# A nanobody against ubiquitin-related modifier 1 homolog

The target was ubiquitin-related modifier 1 homolog from *Caenorhabditis elegans*: MSTIPVTIDFSGGAEFLVKAKAQKVQIPADSTLRDVLKFVRDNLVTDVHRINMLLNDDASEVAHGVITLINDTDTGLLLEYDTVIEAGDTITFVSTLHGG

The starting nanobody, numbered sequentially along its chain, was: EVQLVESGGGLVQPGGSLRLSCAASGFKDDDYVDSWVRQAPGKGLEWVATIISINGGPYYVDSVKGRFTISRDNAKKSLYLQMNSLRAEDTAVYYCARRELSDDKRRHPGYSYHRGQGTLVTVSS

In silico complex, binder last:
């Protein structure tokens, strides 16, 4: 299975749940954003007690108030969780942890 | 019903400035992802800028960084795009777009953007 290089970035407070704010990683070629969520759960989250501030229980969706961007574009303008990731993409998780 | 109405477009010379406005009405929550997108003649939609209502952004496409500023005024229910140092390649119809963030765990998060009818910006000598 081939892999592609991507950058996974965290901001708005999400960076405190992971090892580093920005991480260059290799993910399987043809991964979708949905696959990236599972990668993040399994490989990047360090604060397992607060993971539900970032992802739902099965990592199928981001938590309430979390926004995903690909190359600074909101994934809602793309194909949402079905968006295919390309080599060199930056995927950003932006948290609104102190909203409301 | 929700509405987004863009205004402020026009004809401007290269190097000039315009301020686009987007009036929003009918939205229930205060938590949104707000974006400007544009469509140049004969081309597809291009994302320009995003601001997230509480903690996010602003974010910009590389070609406008340092020239454009997205902002919000929650009291006026308005989204703005200040465009400075305009270039011919900025000519396009500009649309504001908004999606609501889900605040109810009984509901699936909404990814559908609402979009206005657009405002034309022409940058020409």
């Amino acid at each position: 299975m081939s892999t592609i290089p991507v950058t996974i970035d965290f901001s708005g407070g999400a960076e405190f749940l992971v090892k580093a704010k920005a991480q260059k990683v290799q993910i399987p070629a043809d991964s979708t954003l949905r696959d990236v969520l599972k990668f993040v759960r399994d490989n990047l989250v360090t604060d397992v007690h607060r993971i539900n501030m970032l992802l739902n229980d099965d990592a199928s969706e981001v938590a309430h108030g979390v926004i995903t961007l690909i190359n600074d574009t909101d994934t809602g303008l793309l194909l949402e969780y079905d968006t295919v990731i390309e080599a060199g993409d930056t995927i950003t998780f932006v948290s609104t942890l102190h909203g409301g | 019903e929700v509405q987004l109405v863009e205004s402020g477009g026009g004809l401007v010379q290269p190097g000039g400035s315009l301020r686009l406005s987007c009036a929003a009405s009918g939205f229930k929550d205060d938590d949104y992802v707000d974006s400007w997108v544009r469509q140049a003649p004969g081309k597809g939609l291009e994302w320009v800028a995003t601001i997230i209502s509480i903690n996010g952004g602003p974010y910009y496409v590389d070609s406008v960084k340092g020239r454009f500023t997205i902002s919000r005024d929650n009291a006026k229910k308005s989204l703005y795009l200040q465009m400075n140092s305009l270039r011919a390649e900025d000519t396009a119809v500009y649309y504001c777009a908004r999606r609501e963030l889900s605040d109810d765990k009984r509901r699936h998060p909404g990814y559908s953007y609402h979009r206005g009818q657009g405002t034309l910006v022409t940058v020409s000598s």

All structures and binding outcomes here were computed predictions, not measurements.

## The CDR3 and CDR2 loops

The first round changed binder histidine 108 to serine and tyrosine 111 to lysine, both in CDR3. The starting design, which served as the reference, had no reliable pose from which to read contacts. With both mutations in place, predicted binding stayed about level. The pose remained uncertain, and neither mutation was kept.

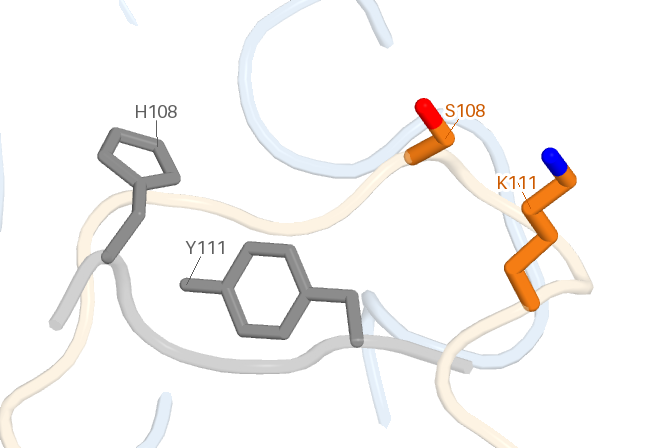
Tyrosine 111 to lysine and histidine 108 to serine, with the old binder overlaid on the new pose, old side chains gray, new ones orange, and no target residue (otherwise blue) within range. Throughout, dashed lines are the polar contacts of just the one model drawn; the discussion ignores those that don't recur across predictions.

The second round changed lysine 105 to proline and glycine 110 to serine, again CDR3 residues with no assignable partners. The computed verdict was a roughly equivalent binder. It too lacked a dependable pose, and the reference stood.

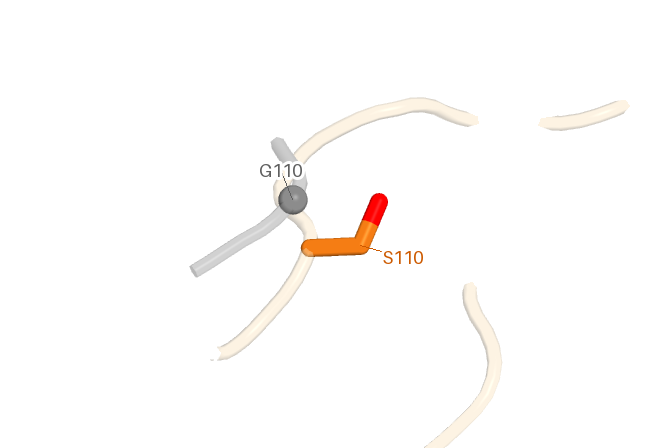
Glycine 110 to serine, with no target residue near enough to draw.

The third round paired isoleucine 54 to serine in CDR2 with proline 109 to histidine in CDR3, where the original contacts were likewise unknown. Under these mutations, predicted binding was essentially unaffected. The binder's placement was still unresolved, and the pair was dropped.

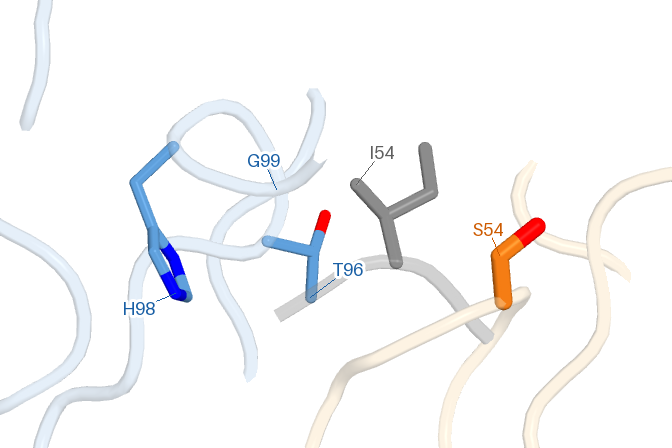
Isoleucine 54 to serine, with target Thr96, His98 and Gly99.

The fourth round combined lysine 105 to proline with proline 109 to histidine in the same unplaced reference. This variant was predicted to be affinity-enhancing and became the reference. A pose emerged in which binder His109 grazed target Glu61, while Pro105 had no consistent partner. Such sparse contacts did not explain the gain. Neither mutation had helped in its earlier pairing, so the two may have reshaped CDR3 jointly by relocating a rigid proline.

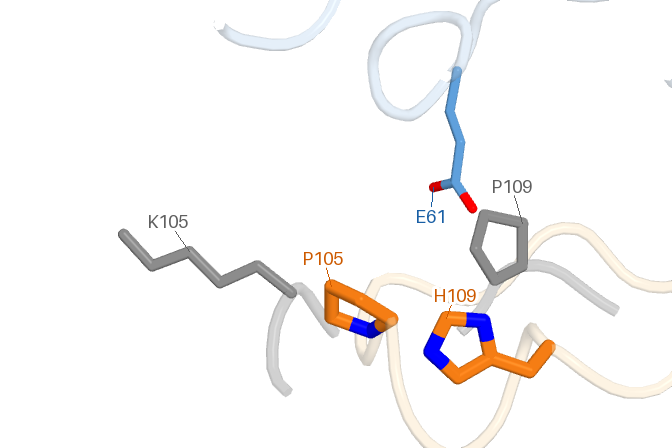
Proline 109 to histidine and lysine 105 to proline, with target Glu61 and the old binder overlaid on the new pose.

## The surface around target His64, Ile67 and Thr96

The fifth round changed isoleucine 54 to serine and, in CDR3, leucine 101 to isoleucine. Ile54 had brushed target Thr96, and Leu101 had rested against target Ile67. Checked in silico, the pair looked like a downgrade and was discarded. Ser54 lay against target Thr96 and hydrogen-bonded to its backbone, while Ile101 reached both Ile67 and Thr96. These added contacts left the decline unexplained.

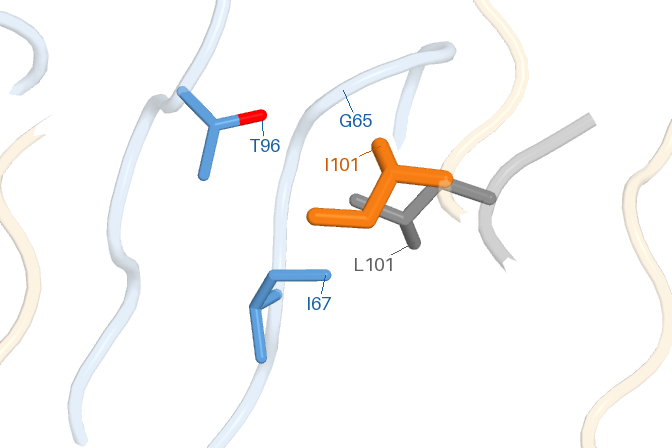
Leucine 101 to isoleucine, with target Gly65, Ile67 and Thr96.

The sixth round changed proline 58 to threonine in CDR2, along with leucine 101 to isoleucine, histidine 109 to arginine and tyrosine 111 to arginine. Pro58 had no regular partner; the others had met target Ile67, Glu61 (faintly) and Glu80, respectively. With these swapped in, the design was predicted to bind much like the reference, which was retained. The pose shifted, Arg111 hydrogen-bonded to target Tyr81, and binder Arg107 formed a salt bridge with target Glu61. One arrangement seemingly replaced another of similar worth.

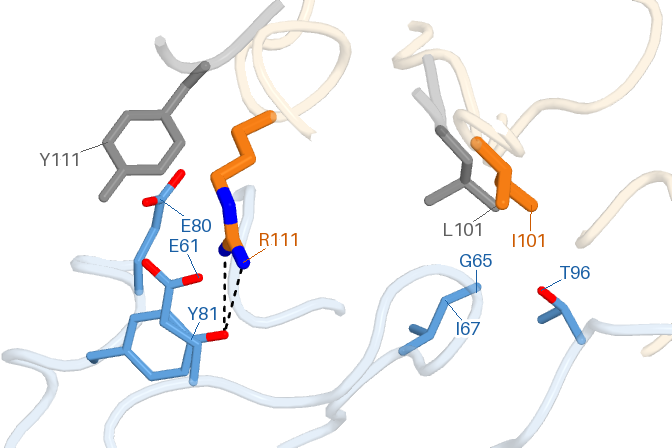
Tyrosine 111 to arginine and leucine 101 to isoleucine, with target residues including Ile67, Glu80, Tyr81 and Thr96.

The seventh round changed tyrosine 59 to histidine in CDR2 and aspartate 103 to asparagine in CDR3. Tyr59 had lain against target Leu69 and Asp72, and Asp103 against target His64. With these mutations in place, predicted binding fell steeply, and both were rejected. No reliable pose survived. A smaller, more polar ring may have covered Leu69 poorly, although the two changes were not tested apart.

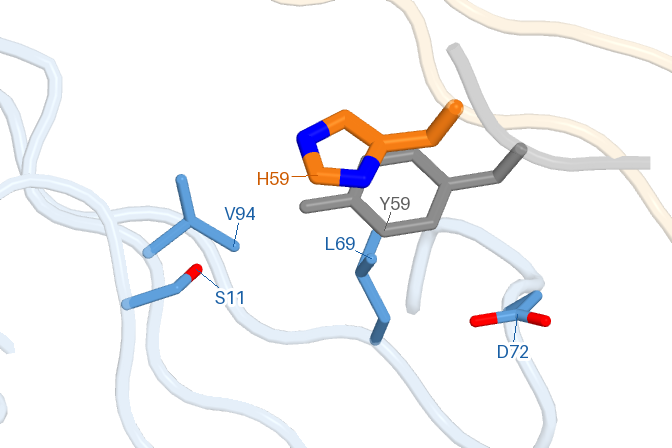
Tyrosine 59 to histidine, with target Ser11, Leu69, Asp72 and Val94.

The eighth round changed leucine 101 to isoleucine, serine 102 to proline and aspartate 103 to serine. In this CDR3 stretch, Leu101 had contacted target Ile67, while target His64 had been held by a backbone hydrogen bond from Ser102 and by packing from Asp103. The computed verdict was an improved binder, which became the reference. Ile101 extended to target Thr96, Pro102 preserved the bond, and Ser103 only skimmed His64, which gained a bond to the backbone of binder Asp104. Proline may have stiffened a useful loop shape, but no single mutation could be credited.

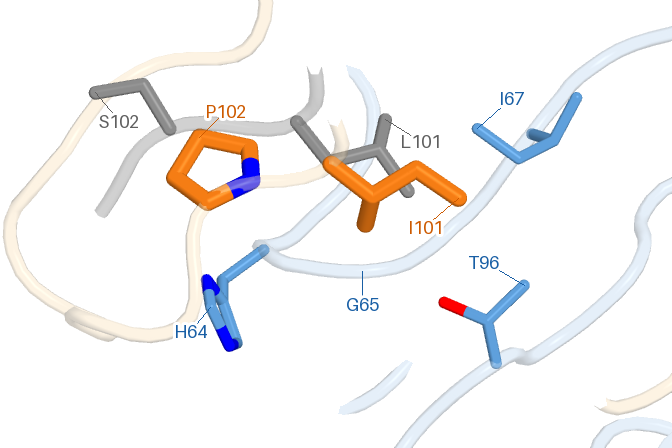
Leucine 101 to isoleucine and serine 102 to proline, with target His64, Gly65, Ile67 and Thr96.

The ninth round changed aspartate 31 to isoleucine in CDR1, isoleucine 54 to serine and glycine 57 to leucine in CDR2, and glycine 110 to serine in CDR3. Only Ile54 had made even a light contact, with target Thr96. Under these mutations, predicted binding was better, and all were carried forward.

Ile31 settled against target Thr96 and Leu97, Ser54 bonded to the Thr96 backbone, Leu57 grazed target Ser11 and Gly12, and Ser110 stayed free. Binder Ile52 gained packing against target Val94 and Thr96, although binder Asn55 and Asp104 lost their hydrogen bonds. Better nonpolar coverage of this target segment plausibly outweighed those losses. Ser54 had made the same bond in the unfavorable fifth round, so that bond alone did not ensure a gain.

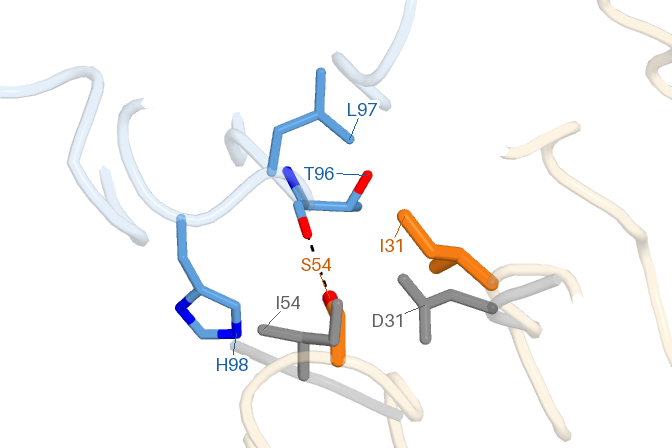
Isoleucine 54 to serine and aspartate 31 to isoleucine, with target Thr96, Leu97 and His98.

## The stretch from target Asp74 to Tyr81

The tenth round changed arginine 99 to tryptophan and tyrosine 113 to valine in CDR3. Arg99 had formed a salt bridge with target Asp74. Tyr113 had hydrogen-bonded to that aspartate and covered the target's helical Gly76 and Leu77. The variant was predicted to be strongly affinity-lowering and was discarded. It could no longer be placed reliably, probably because the carboxylate lost both its countercharge and its hydroxyl partner, though tryptophan's bulk may have contributed.

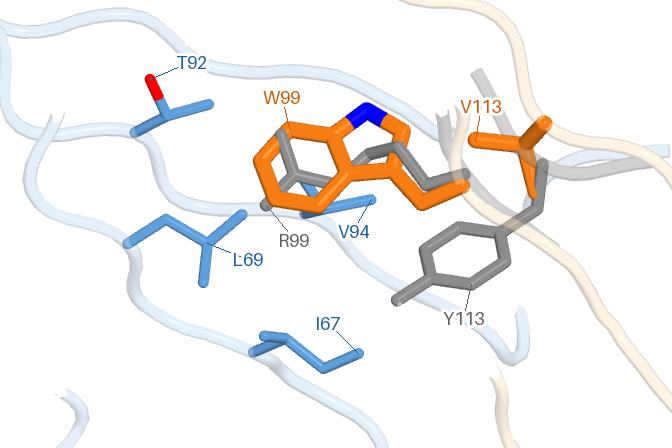
Arginine 99 to tryptophan and tyrosine 113 to valine, with the old binder overlaid on the new pose and target Ile67, Leu69, Thr92 and Val94.

The eleventh round changed aspartate 29 to tyrosine in CDR1 and tyrosine 111 to asparagine. Asp29 had no lasting contact, whereas Tyr111 by now lay against target Gly76, Glu80 and Tyr81, hydrogen-bonding to the last. In silico, this looked like a step down, and the reference held. Neither new residue engaged the target steadily, suggesting that asparagine was too short to replace the ring.

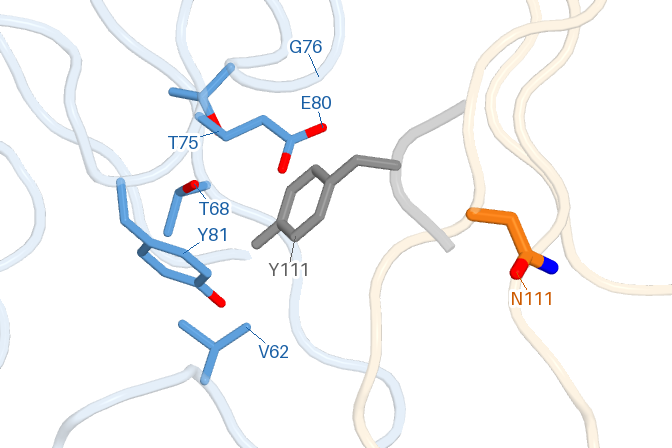
Tyrosine 111 to asparagine, with target residues including Gly76, Glu80 and Tyr81.

The twelfth round changed leucine 57 to alanine and tyrosine 111 to glutamate. Leu57 had brushed target Ser11 and Gly12, and Tyr111 had the partners just described. With these swapped in, the design ended up a weaker predicted binder and was set aside. Ala57 lost contact, and Glu111 pressed its negative charge close to target Glu80. Repulsion and lost ring packing were likely costs. Arginine, long and positive, had been tolerated here amid the sixth round's other changes.

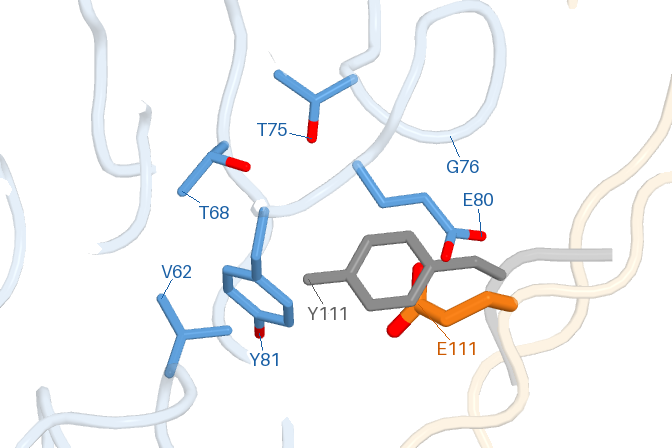
Tyrosine 111 to glutamate, with target residues including Gly76, Glu80 and Tyr81.

## Loop backbones and neighboring side chains

The thirteenth round changed proline 58 to threonine in CDR2 and serine 112 to proline in CDR3. Neither old residue had touched the target consistently. With the pair in place, predicted binding rose, and this became the reference. The new residues also lacked steady partners, but binder Asn55 regained its bond to the backbone of target Ser95. Binder Val33 and Ile52 lost contact with target Asp74 and Val94, respectively. The benefit was presumably indirect, perhaps through loop shape.

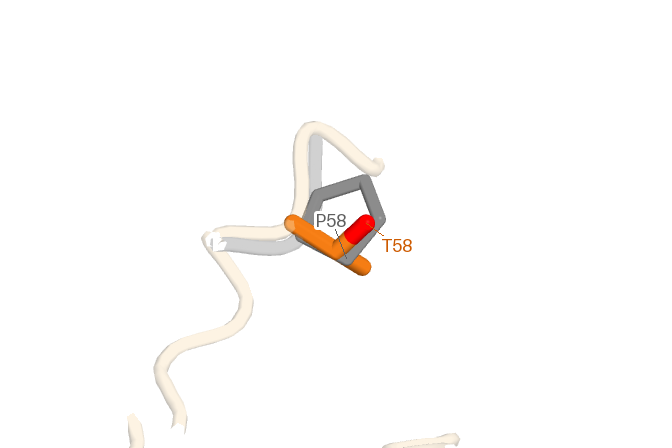
Proline 58 to threonine, with no target residue near enough to draw.

The fourteenth round changed asparagine 55 to leucine in CDR2 and tyrosine 113 to leucine. The old residues had hydrogen-bonded to the target's Ser95 backbone and Asp74, respectively. The computed verdict was a severely impaired binder, which was not kept. Leu55 met target Thr96 and Gly99, and Leu113 still covered target Gly76 and Leu77, but neither side chain could form hydrogen bonds. Binder Ser54 also lost its bond, and framework Trp47 left target Leu77. Nonpolar packing apparently could not replace the polar contacts.

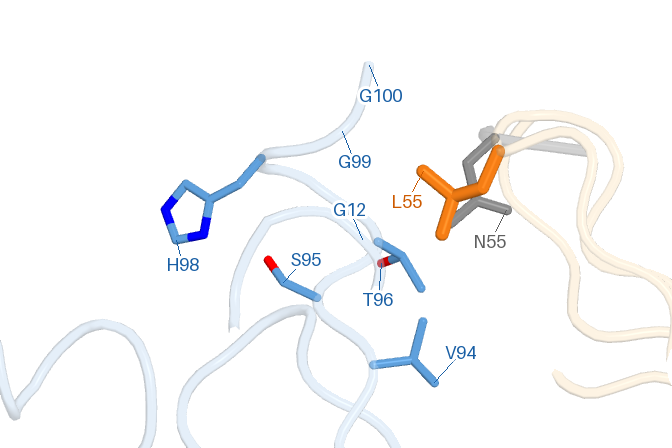
Asparagine 55 to leucine, with target residues including Ser95, Thr96 and Gly99.

The fifteenth round changed serine 35 to phenylalanine in CDR1, together with serine 54 to histidine, isoleucine 101 to tryptophan and proline 105 to arginine. Ser35 had grazed target Leu77, and Ser54 had bonded to target Thr96. Ile101 had lightly touched target His64, Gly65, Ile67 and Thr96, and Pro105 had leaned on His64. Under these mutations, predicted binding was far worse, and the reference stayed. No dependable pose remained. Every replacement was larger, so crowding was a plausible cause.

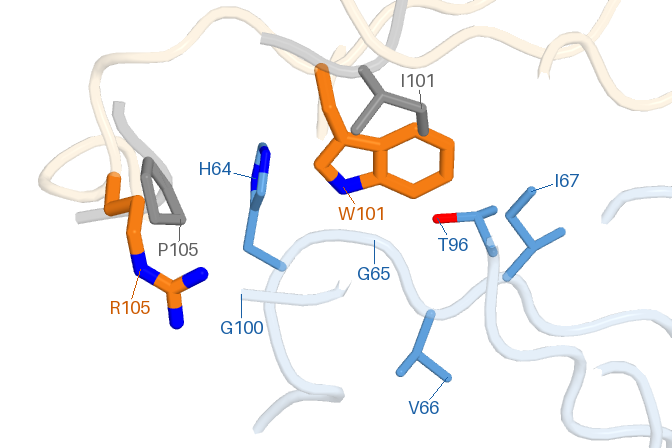
Isoleucine 101 to tryptophan and proline 105 to arginine, with target residues including His64, Gly65, Ile67 and Thr96.

The sixteenth round changed proline 105 to glycine, histidine 108 to proline and histidine 109 to proline. Pro105 had rested on target His64, His108 had been free, and His109 had hydrogen-bonded to target Glu61. The variant was predicted to be roughly affinity-preserving and was not adopted. None of the new residues held a contact, but binder Arg107 and Tyr111 engaged His64, possibly compensating.

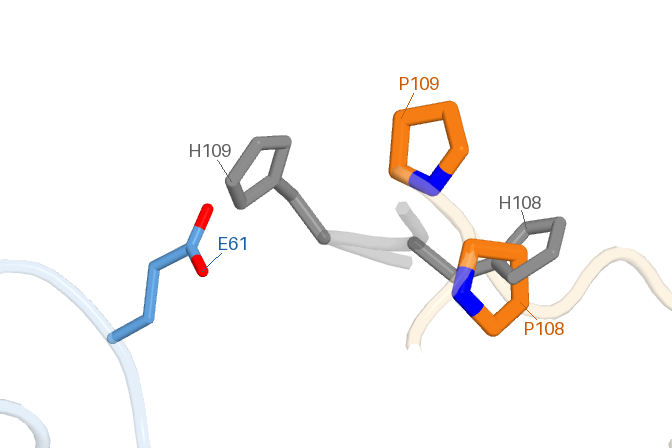
Histidine 109 to proline and histidine 108 to proline, with target Glu61.

## The interface as a whole

The best design came from the thirteenth round, with a confidently modelled interface and far better predicted binding than the start: EVQLVESGGGLVQPGGSLRLSCAASGFKDDIYVDSWVRQAPGKGLEWVATIISSNGLTYYVDSVKGRFTISRDNAKKSLYLQMNSLRAEDTAVYYCARREIPSDPRRHHSYPYHRGQGTLVTVSS

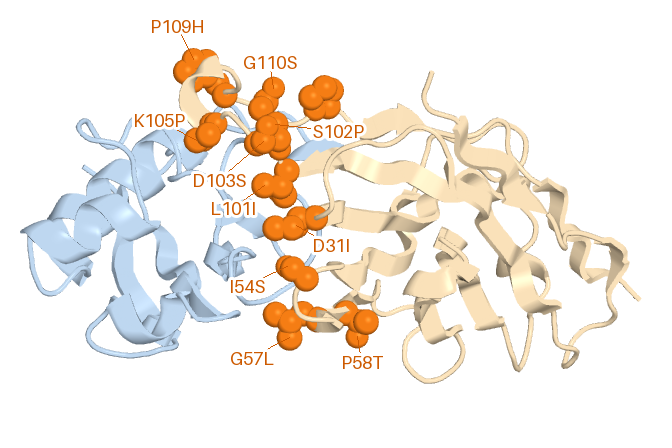
The final complex, with the target pale blue, the binder pale orange and side chains that differ from the start as orange spheres.

The predictions favored a binder that met target Asp74 with a positive charge and an aromatic hydrogen-bond donor, supplied by Arg99 and Tyr113. Nearby, binder Tyr59 covered target Leu69 and Asp72. Nonpolar binder residues completed this surface, though they were never varied: framework Val37 and Trp47 on target Leu77, and Val33 and Ile52 on target Ile67.

Along target Ser95 to Leu97, the favored combination was a hydrophobic side chain at binder position 31 and small polar ones at 54 and 55 that bonded to the target backbone. In CDR3, it included a modest aliphatic residue at 101, a backbone bond from 102 to target His64, and prolines at 102 and 112, all judged alongside other mutations. Binder positions 105, 108 and 109 tolerated change once the pose was established.

The predictions disfavored variants that removed the partners of target Asp74, replaced polar anchors with leucine, shrank binder Tyr59, or added bulk at several close contacts together. They also argued against a short polar or acidic side chain at binder position 111, beside target Glu80.